Recognition of a bacterial endonuclease domain protein by a nanobody

A tryptophan on a β-strand, with a patch of hydrophobic side chains nearby, marks the site considered here. It belongs to the target, a bacterial PD(D/E)XK endonuclease domain-containing protein. Every structure and every effect on binding described below comes from computation, not experiment.

Target sequence: MVNTKMKLNNRQIGAVGVARVAGALFRNGYSVLVPMEDFGHGYDIVAEKDGVFFRIQVKTTAKAEDRKLHYRFMTCGGRDKKSAYTKARIDYIICWAMDEDLFWLLKPSDCRGPTKKLYPKTGSSWRIVNDL

Starting nanobody: QVQLVESGGGLVQAGGSLRLSCAASGFTPGVYTMAWFRRAPGKEREFVAAIESLLGLTYYTDSVKGRFTISRDHAKNTVSLQMNSLRPEDTAVYYCARDDSPSGSFSEEDFAYWGQGTRVTVSA

The two are predicted to dock like this:
């Protein structure tokens, strides 16, 4: 029997990640703003609370690398001018692993290369456990 | 002008429960992490639990997972630590700390603001 359930492409996986993060932001009292067009500015959404705005880039991966020892995310790259321009336009990077519903909260300064390895074990990952 | 004030410490028997609270005042709006650290007699201060304000993410050191729960009350600007199944090893001064520029690190050096501490004693 062939499973006909639709497989998500990379763009769709990214959209699921943005939606997941937006839902968490709402539960924490933030307004969420999305650009109507032209996502070339580095961030995917803007969180707002009490008149303060935070530009957020969401990075999503569907599953761990082969041995499930870590997750790898494509971050804001190295030290070239394009990467520096993008980093200057982002306040936070939220990495989300879809398979385990794990989150990492990073600043652009935490990203020293084109990818970042993040570990599900203690000291590197967060879970949403409070429903306040 | 900023202030963190812990409360709720005391003496409790092993197996018992205790709830700590940390009231924050004078801070500007923004993204932050609130954390609990503790210092046991003769030991260095260690990370216990944290909660961040953007997504509500929580993190616990391994020795307290399943026993301690950190939570925050948005309306009252308070963070609480519910400590269940307490052990004599949990005896320490507990400190509330705040990092107004969180990066997912829980080193003491990342936290600029500290409360005075509240003493928890767990008797055998």
């Amino acid at each position: 029997m062939v499973n006909t359930k639709m497989k998500l492409n990379n763009r769709q996986i990214g959209a699921v990640g943005v939606a997941r993060v937006a839902g968490a932001l709402f539960r924490n009292g933030y307004s969420v703003l999305v650009p109507m067009e032209d996502f070339g500015h580095g961030y995917d959404i803007v969180a707002e609370k009490d008149g303060v705005f935070f530009r957020i880039q969401v990075k999503t991966t569907a599953k761990a690398e082969d041995r499930k020892l870590h997750y790898r995310f494509m971050t804001c790259g190295g030290r070239d001018k394009k990467s520096a321009y993008t980093k200057a336009r982002i306040d936070y990077i939220i990495c989300w692993a879809m398979d385990e519903d794990l989150f990492w909260l990073l600043k652009p300064s935490d990203c020293r290369g084109p990818t970042k390895k993040l570990y599900p074990k203690t000291g590197s990952s967060w879970r949403i456990v409070n429903d306040l | 002008q900023v202030q963190l004030v812990e409360s709720g410490g005391g003496l409790v028997q092993a197996g018992g429960s205790l709830r700590l609270s940390c009231a924050a005042s004078g801070f500007t709006p923004g993204v932050y992490t609130m954390a609990w650290f503790r210092r046991a007699p003769g030991k260095e201060r260690e990370f216990v639990a944290a909660i961040e304000s953007l997504l509500g993410l929580t993190y616990y050191t391994d020795s307290v997972k399943g026993r301690f729960t950190i939570s925050r009350d948005h309306a009252k600007n308070t963070v609480s630590l519910q400590m269940n199944s307490l052990r004599p090893e949990d005896t320490a001064v507990y400190y509330c700390a705040r990092d107004d520029s969180p990066s997912g690190s829980f080193s003491e050096e990342d936290f600029a603001y500290w409360g005075q501490g509240t003493r928890v004693t767990v008797s055998a």

At the outset, the binder's CDR2 lays Leu54 and Leu55 on the hydrophobic patch and Leu57 against target Trp126, while CDR3 reaches target Lys107. Each step mutates the template, meaning the best design so far.

Thr58Val with Tyr59His, in CDR2, raises the predicted affinity. Valine keeps threonine's backbone pairing with target Arg127 and its packing on Val129. Tyrosine lies against target Thr122 and Gly123, whereas histidine meets Trp126 and hydrogen-bonds to the Ser125 backbone, plausibly a closer fit to this strand. Both mutations enter the template.

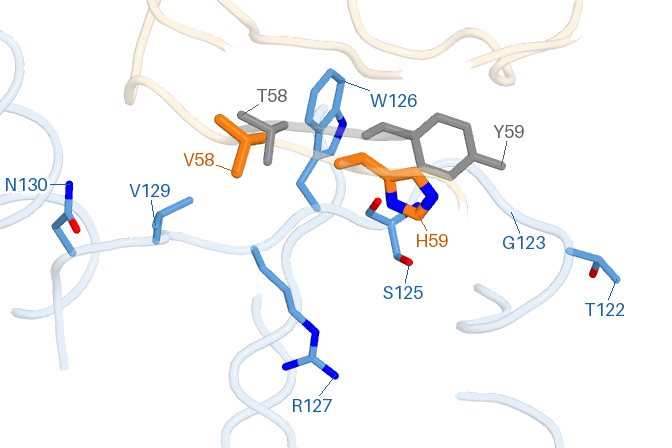
Thr58Val and Tyr59His, old side chains gray and new ones orange, with target residues including Ser125, Trp126 and Val129 in blue. The close-ups each come from a single predicted structure, whose polar contacts are dashed; a bond that most other predictions lack is treated as absent in the text.

Predicted binding by the Leu55Asp, Asp100Asn variant trails that of the template by far. No reliable pose emerges. In CDR3, Asp100 only grazes target Lys107, so the likelier cause is a carboxylate replacing the leucine that rests on target Ala24, Leu25 and Ile94.

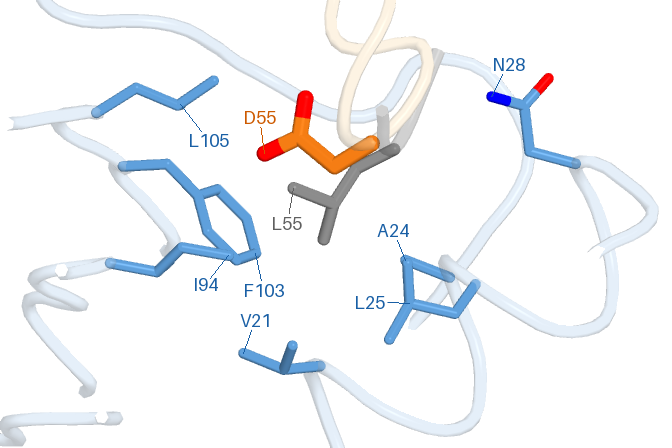
Leu55Asp, laid onto the template's pose, near target Ala24, Leu25 and Ile94.

With Leu54Trp and Leu55Met, the modelled binder appears to hold the target much less tightly. It cannot be placed with confidence. The template's Leu54 fits against target Leu25, Tyr30 and Ile56, and since both replacements are hydrophobic, size and shape probably matter too.

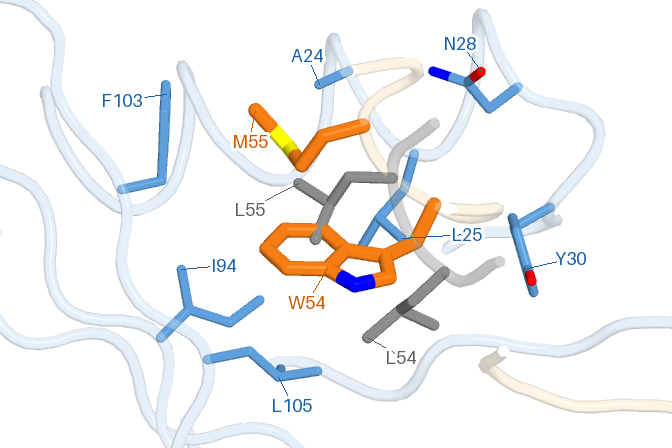
Leu54Trp and Leu55Met beside target Leu25, Tyr30 and Ile94.

Gly104Glu with Phe106Leu, in CDR3, is predicted to make a tighter binder. Glycine offers only a backbone hydrogen bond to target Ser124. Glutamate keeps this, pairs its backbone with target Leu105, packs against target Leu106 and forms a salt bridge with Lys116. It also gains packing and a backbone hydrogen bond with target Asp110, despite their like charges. The new leucine retains phenylalanine's contacts with target Ser124 and Trp126. The contacts point to glutamate, though neither mutation is tested alone. Both are kept.

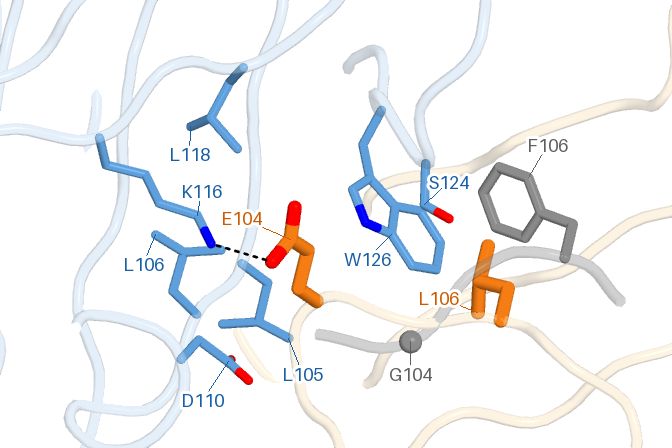
Gly104Glu and Phe106Leu with target Leu105, Asp110, Lys116 and Trp126.

Leu57Ile with Pro102Thr is expected to leave the nanobody binding far less tightly. Leucine spans target Phe103, Trp126, Arg127 and Ile128; isoleucine keeps only Phe103, and the pose shifts. Threonine, like proline, touches target Leu105. Branching near the backbone at binder position 57, or a CDR3 loosened by losing proline, could be responsible.

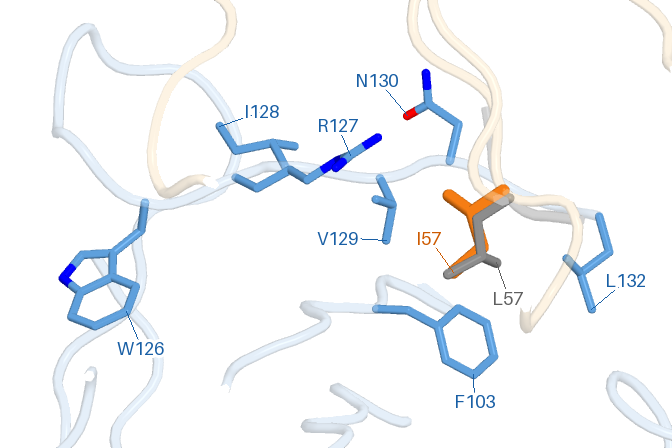
Leu57Ile near target Phe103, Trp126, Arg127 and Ile128.

The computed verdict on Ser53Ile with Gly56Thr is poorer binding. Threonine gains a hydrogen bond to target Asn28 and backbone pairing with Val129. However, isoleucine loses serine's backbone hydrogen bonds to target Asn28 and Tyr30, and binder Leu54 leaves target Ile56. These CDR2 losses seem to outweigh the gains.

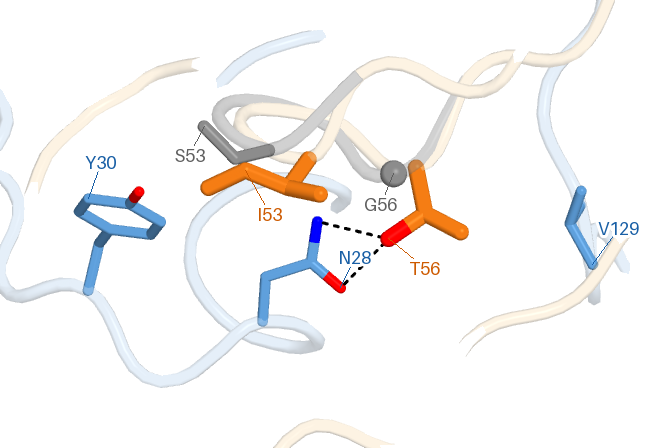
Ser53Ile and Gly56Thr with target Asn28, Tyr30 and Val129.

Leu54Asn with Leu57Tyr sends the predicted affinity sharply down. No dependable pose is found. Asparagine would bring a polar amide to target Leu25 and Ile56, and tyrosine may be too bulky for leucine's place beside target Phe103 and Trp126.

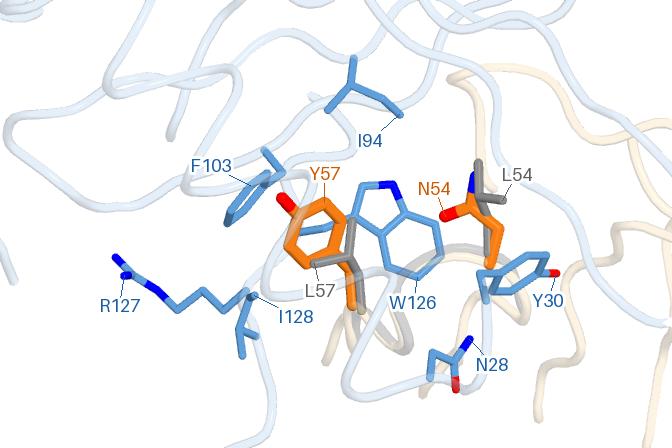
Leu54Asn and Leu57Tyr, laid onto the template's pose, near target Tyr30, Phe103 and Trp126.

Modelled binding by the Leu55Asp, Ser103Arg variant falls far short of the template's. Again the pose is uncertain. Both pairs containing Leu55Asp fare alike, suggesting that the patch rejects a buried charge. Arginine may add repulsion, since the serine it replaces lies against target Lys107.

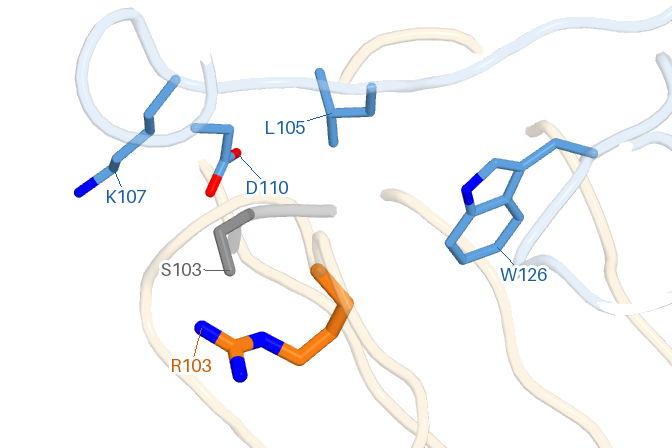
Ser103Arg, laid onto the template's pose, near target Lys107 and Asp110.

With Leu54Phe and Ser101Arg, the binder is predicted to hold much less tightly. The ring keeps leucine's packing partners and adds target Ala47, Phe54 and Tyr92, but binder positions 53 and 54 lose their backbone hydrogen bonds. Arginine gives up serine's hydrogen bond to target Lys107 and finds no lasting partner. Extra packing apparently cannot repay the lost polar contacts.

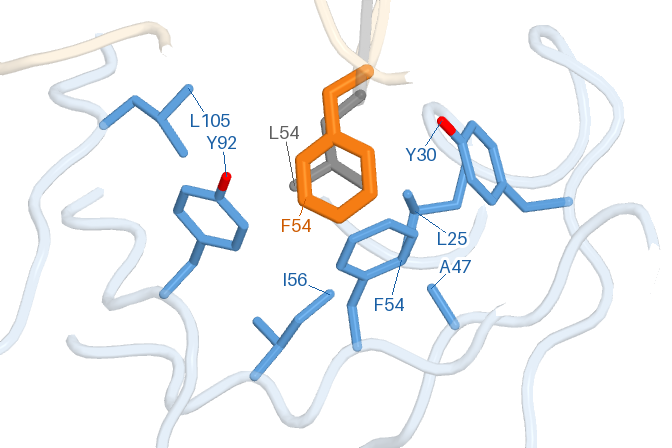
Leu54Phe among target Leu25, Tyr30, Phe54 and Tyr92.

Ser103Asp with Glu104Asp makes, by computation, a looser binder. Binder position 103 trades packing on target Lys107 for a negative charge near Asp110. The shorter acid at 104 keeps its backbone pairing with target Leu105 but loses the bridge to Lys116. Either change could account for the decline.

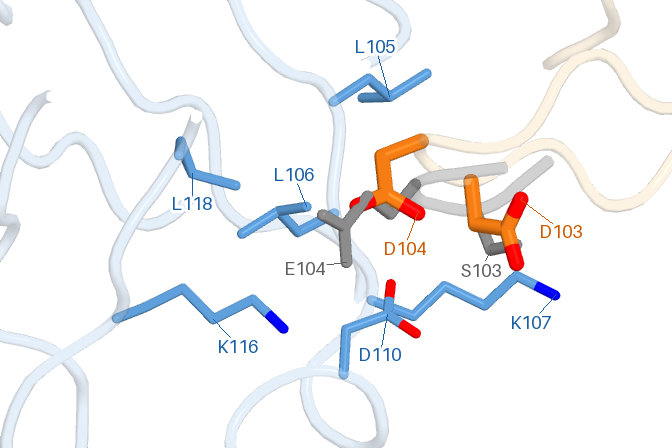
Ser103Asp and Glu104Asp with target Lys107, Asp110 and Lys116.

Glu52Gln with Leu57Ala is expected to leave the nanobody binding more tightly. Glutamine stays on target Trp126 but leaves Leu105, while alanine releases target Phe103 and keeps Trp126, Arg127 and Ile128. Nearby hydrogen bonds rearrange, and Pro29 in CDR1 meets target Asp50. A smaller side chain may let CDR2 settle, but the contacts do not clearly explain the gain. Both mutations join the template.

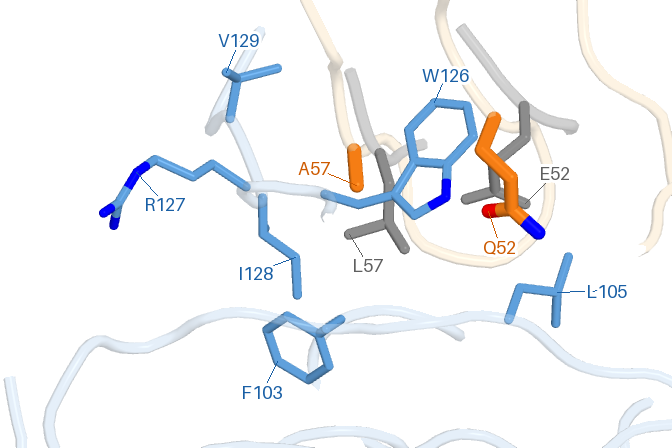
Glu52Gln and Leu57Ala beside target Phe103, Leu105 and Trp126.

For Ile51Leu with Gly56Phe, the upshot is essentially unchanged predicted binding. Either residue at binder position 51 merely brushes target Trp126. Phenylalanine preserves glycine's backbone pairing with target Val129 and adds packing there and on Asn28, without net benefit. The template stands.

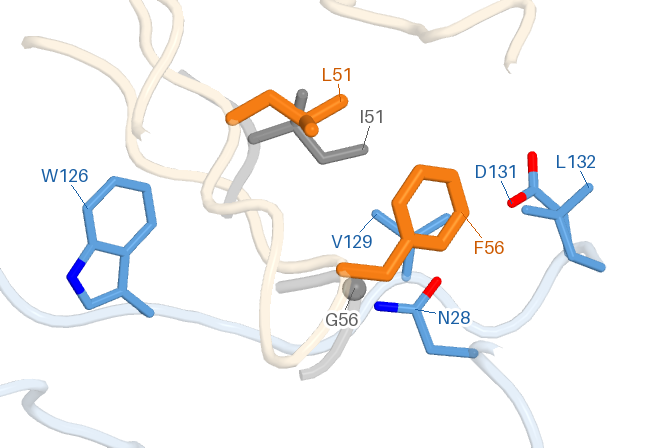
Ile51Leu and Gly56Phe with target Asn28, Trp126 and Val129.

Ile51Trp with Gln52Val leaves the predicted affinity about level. Even tryptophan at binder position 51 hardly reaches the target, and valine takes over glutamine's packing on target Trp126, which suggests that this contact needs no amide. Neither mutation is kept.

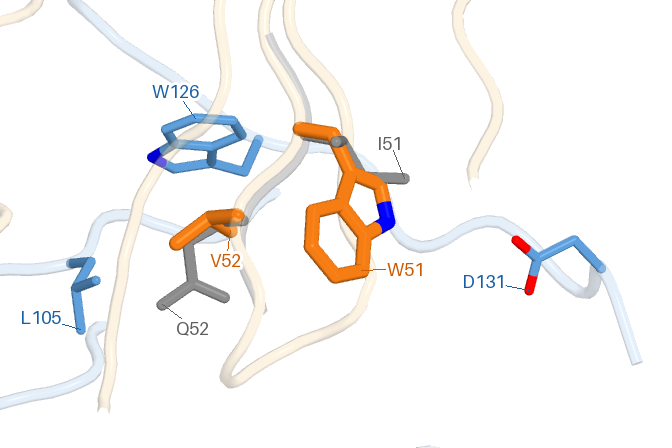
Ile51Trp and Gln52Val near target Leu105 and Trp126.

Computed binding by the Ser103Gln, Leu106Ser variant lags far behind the template's. Glutamine loses serine's packing on target Lys107, and the small, polar serine at binder position 106 no longer covers target Ser124 and Trp126. Both losses plausibly loosen CDR3.

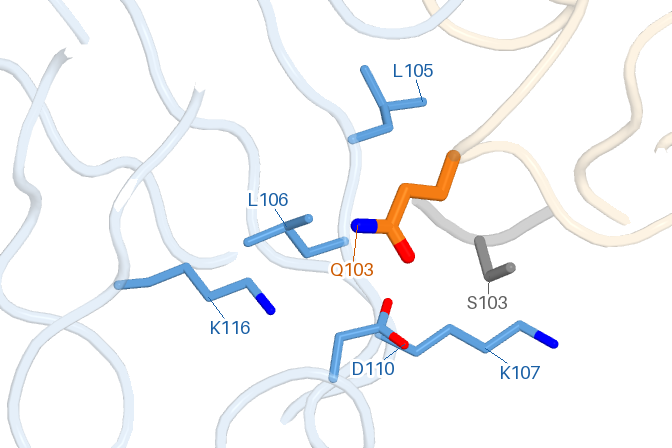
Ser103Gln near target Leu105, Lys107 and Asp110.

With Val58Thr and Glu104Asp, the modelled binder appears to hold less tightly. Threonine still pairs with target Arg127 but here lacks valine's packing on Val129. Aspartate this time keeps the bridge to target Lys116 and loses the backbone pairing with Leu105, as though it were too short to maintain both. The template is unchanged.

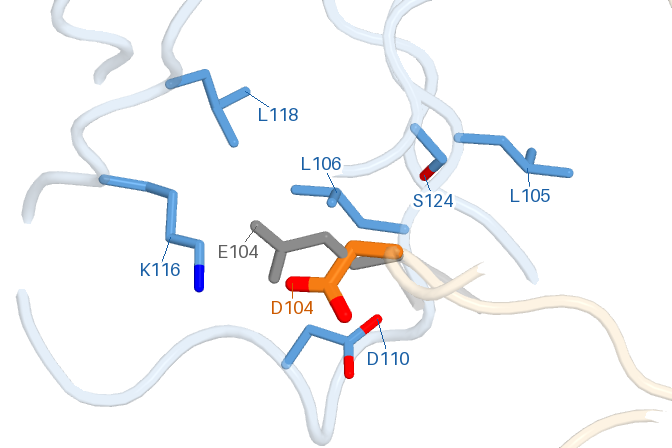
Glu104Asp with target Leu105, Asp110 and Lys116.

The best design overall carries Glu52Gln, Leu57Ala, Thr58Val, Tyr59His, Gly104Glu and Phe106Leu. It is predicted to bind far better than the starting nanobody, through a confidently modelled interface.

Final sequence: QVQLVESGGGLVQAGGSLRLSCAASGFTPGVYTMAWFRRAPGKEREFVAAIQSLLGAVHYTDSVKGRFTISRDHAKNTVSLQMNSLRPEDTAVYYCARDDSPSESLSEEDFAYWGQGTRVTVSA

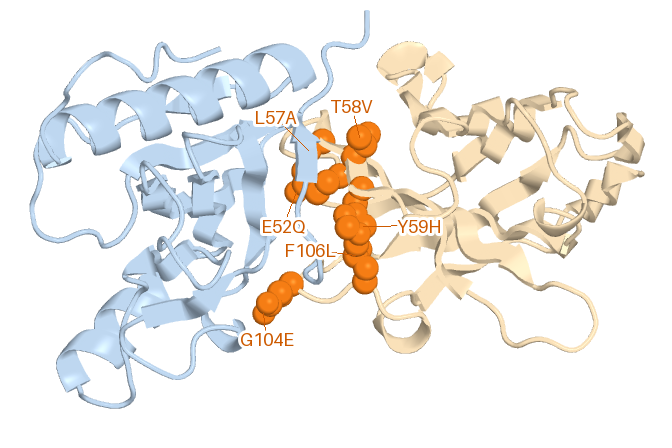
The final complex, target pale blue and binder pale orange, with side chains that differ from the start as orange spheres.

Because mutations come in pairs, the preferences of single positions are inferences. The predictions favor leucines at binder positions 54 and 55 on the hydrophobic patch, with Ser53 hydrogen-bonding alongside. They favor Ala57, Val58 and His59 along the strand bearing target Trp126, and a hydrophobic residue at binder position 106 against that tryptophan. Elsewhere in CDR3 they favor serines at 101 and 103 beside target Lys107, and glutamate at 104, long enough to reach target Lys116 while its backbone stays paired. Binder positions 51, 52 and 56 appear more tolerant. The predictions argue against polar, charged or bulkier replacements for the two CDR2 leucines, isoleucine or tyrosine at 57, larger or charged residues at 103, and a shorter acid at 104.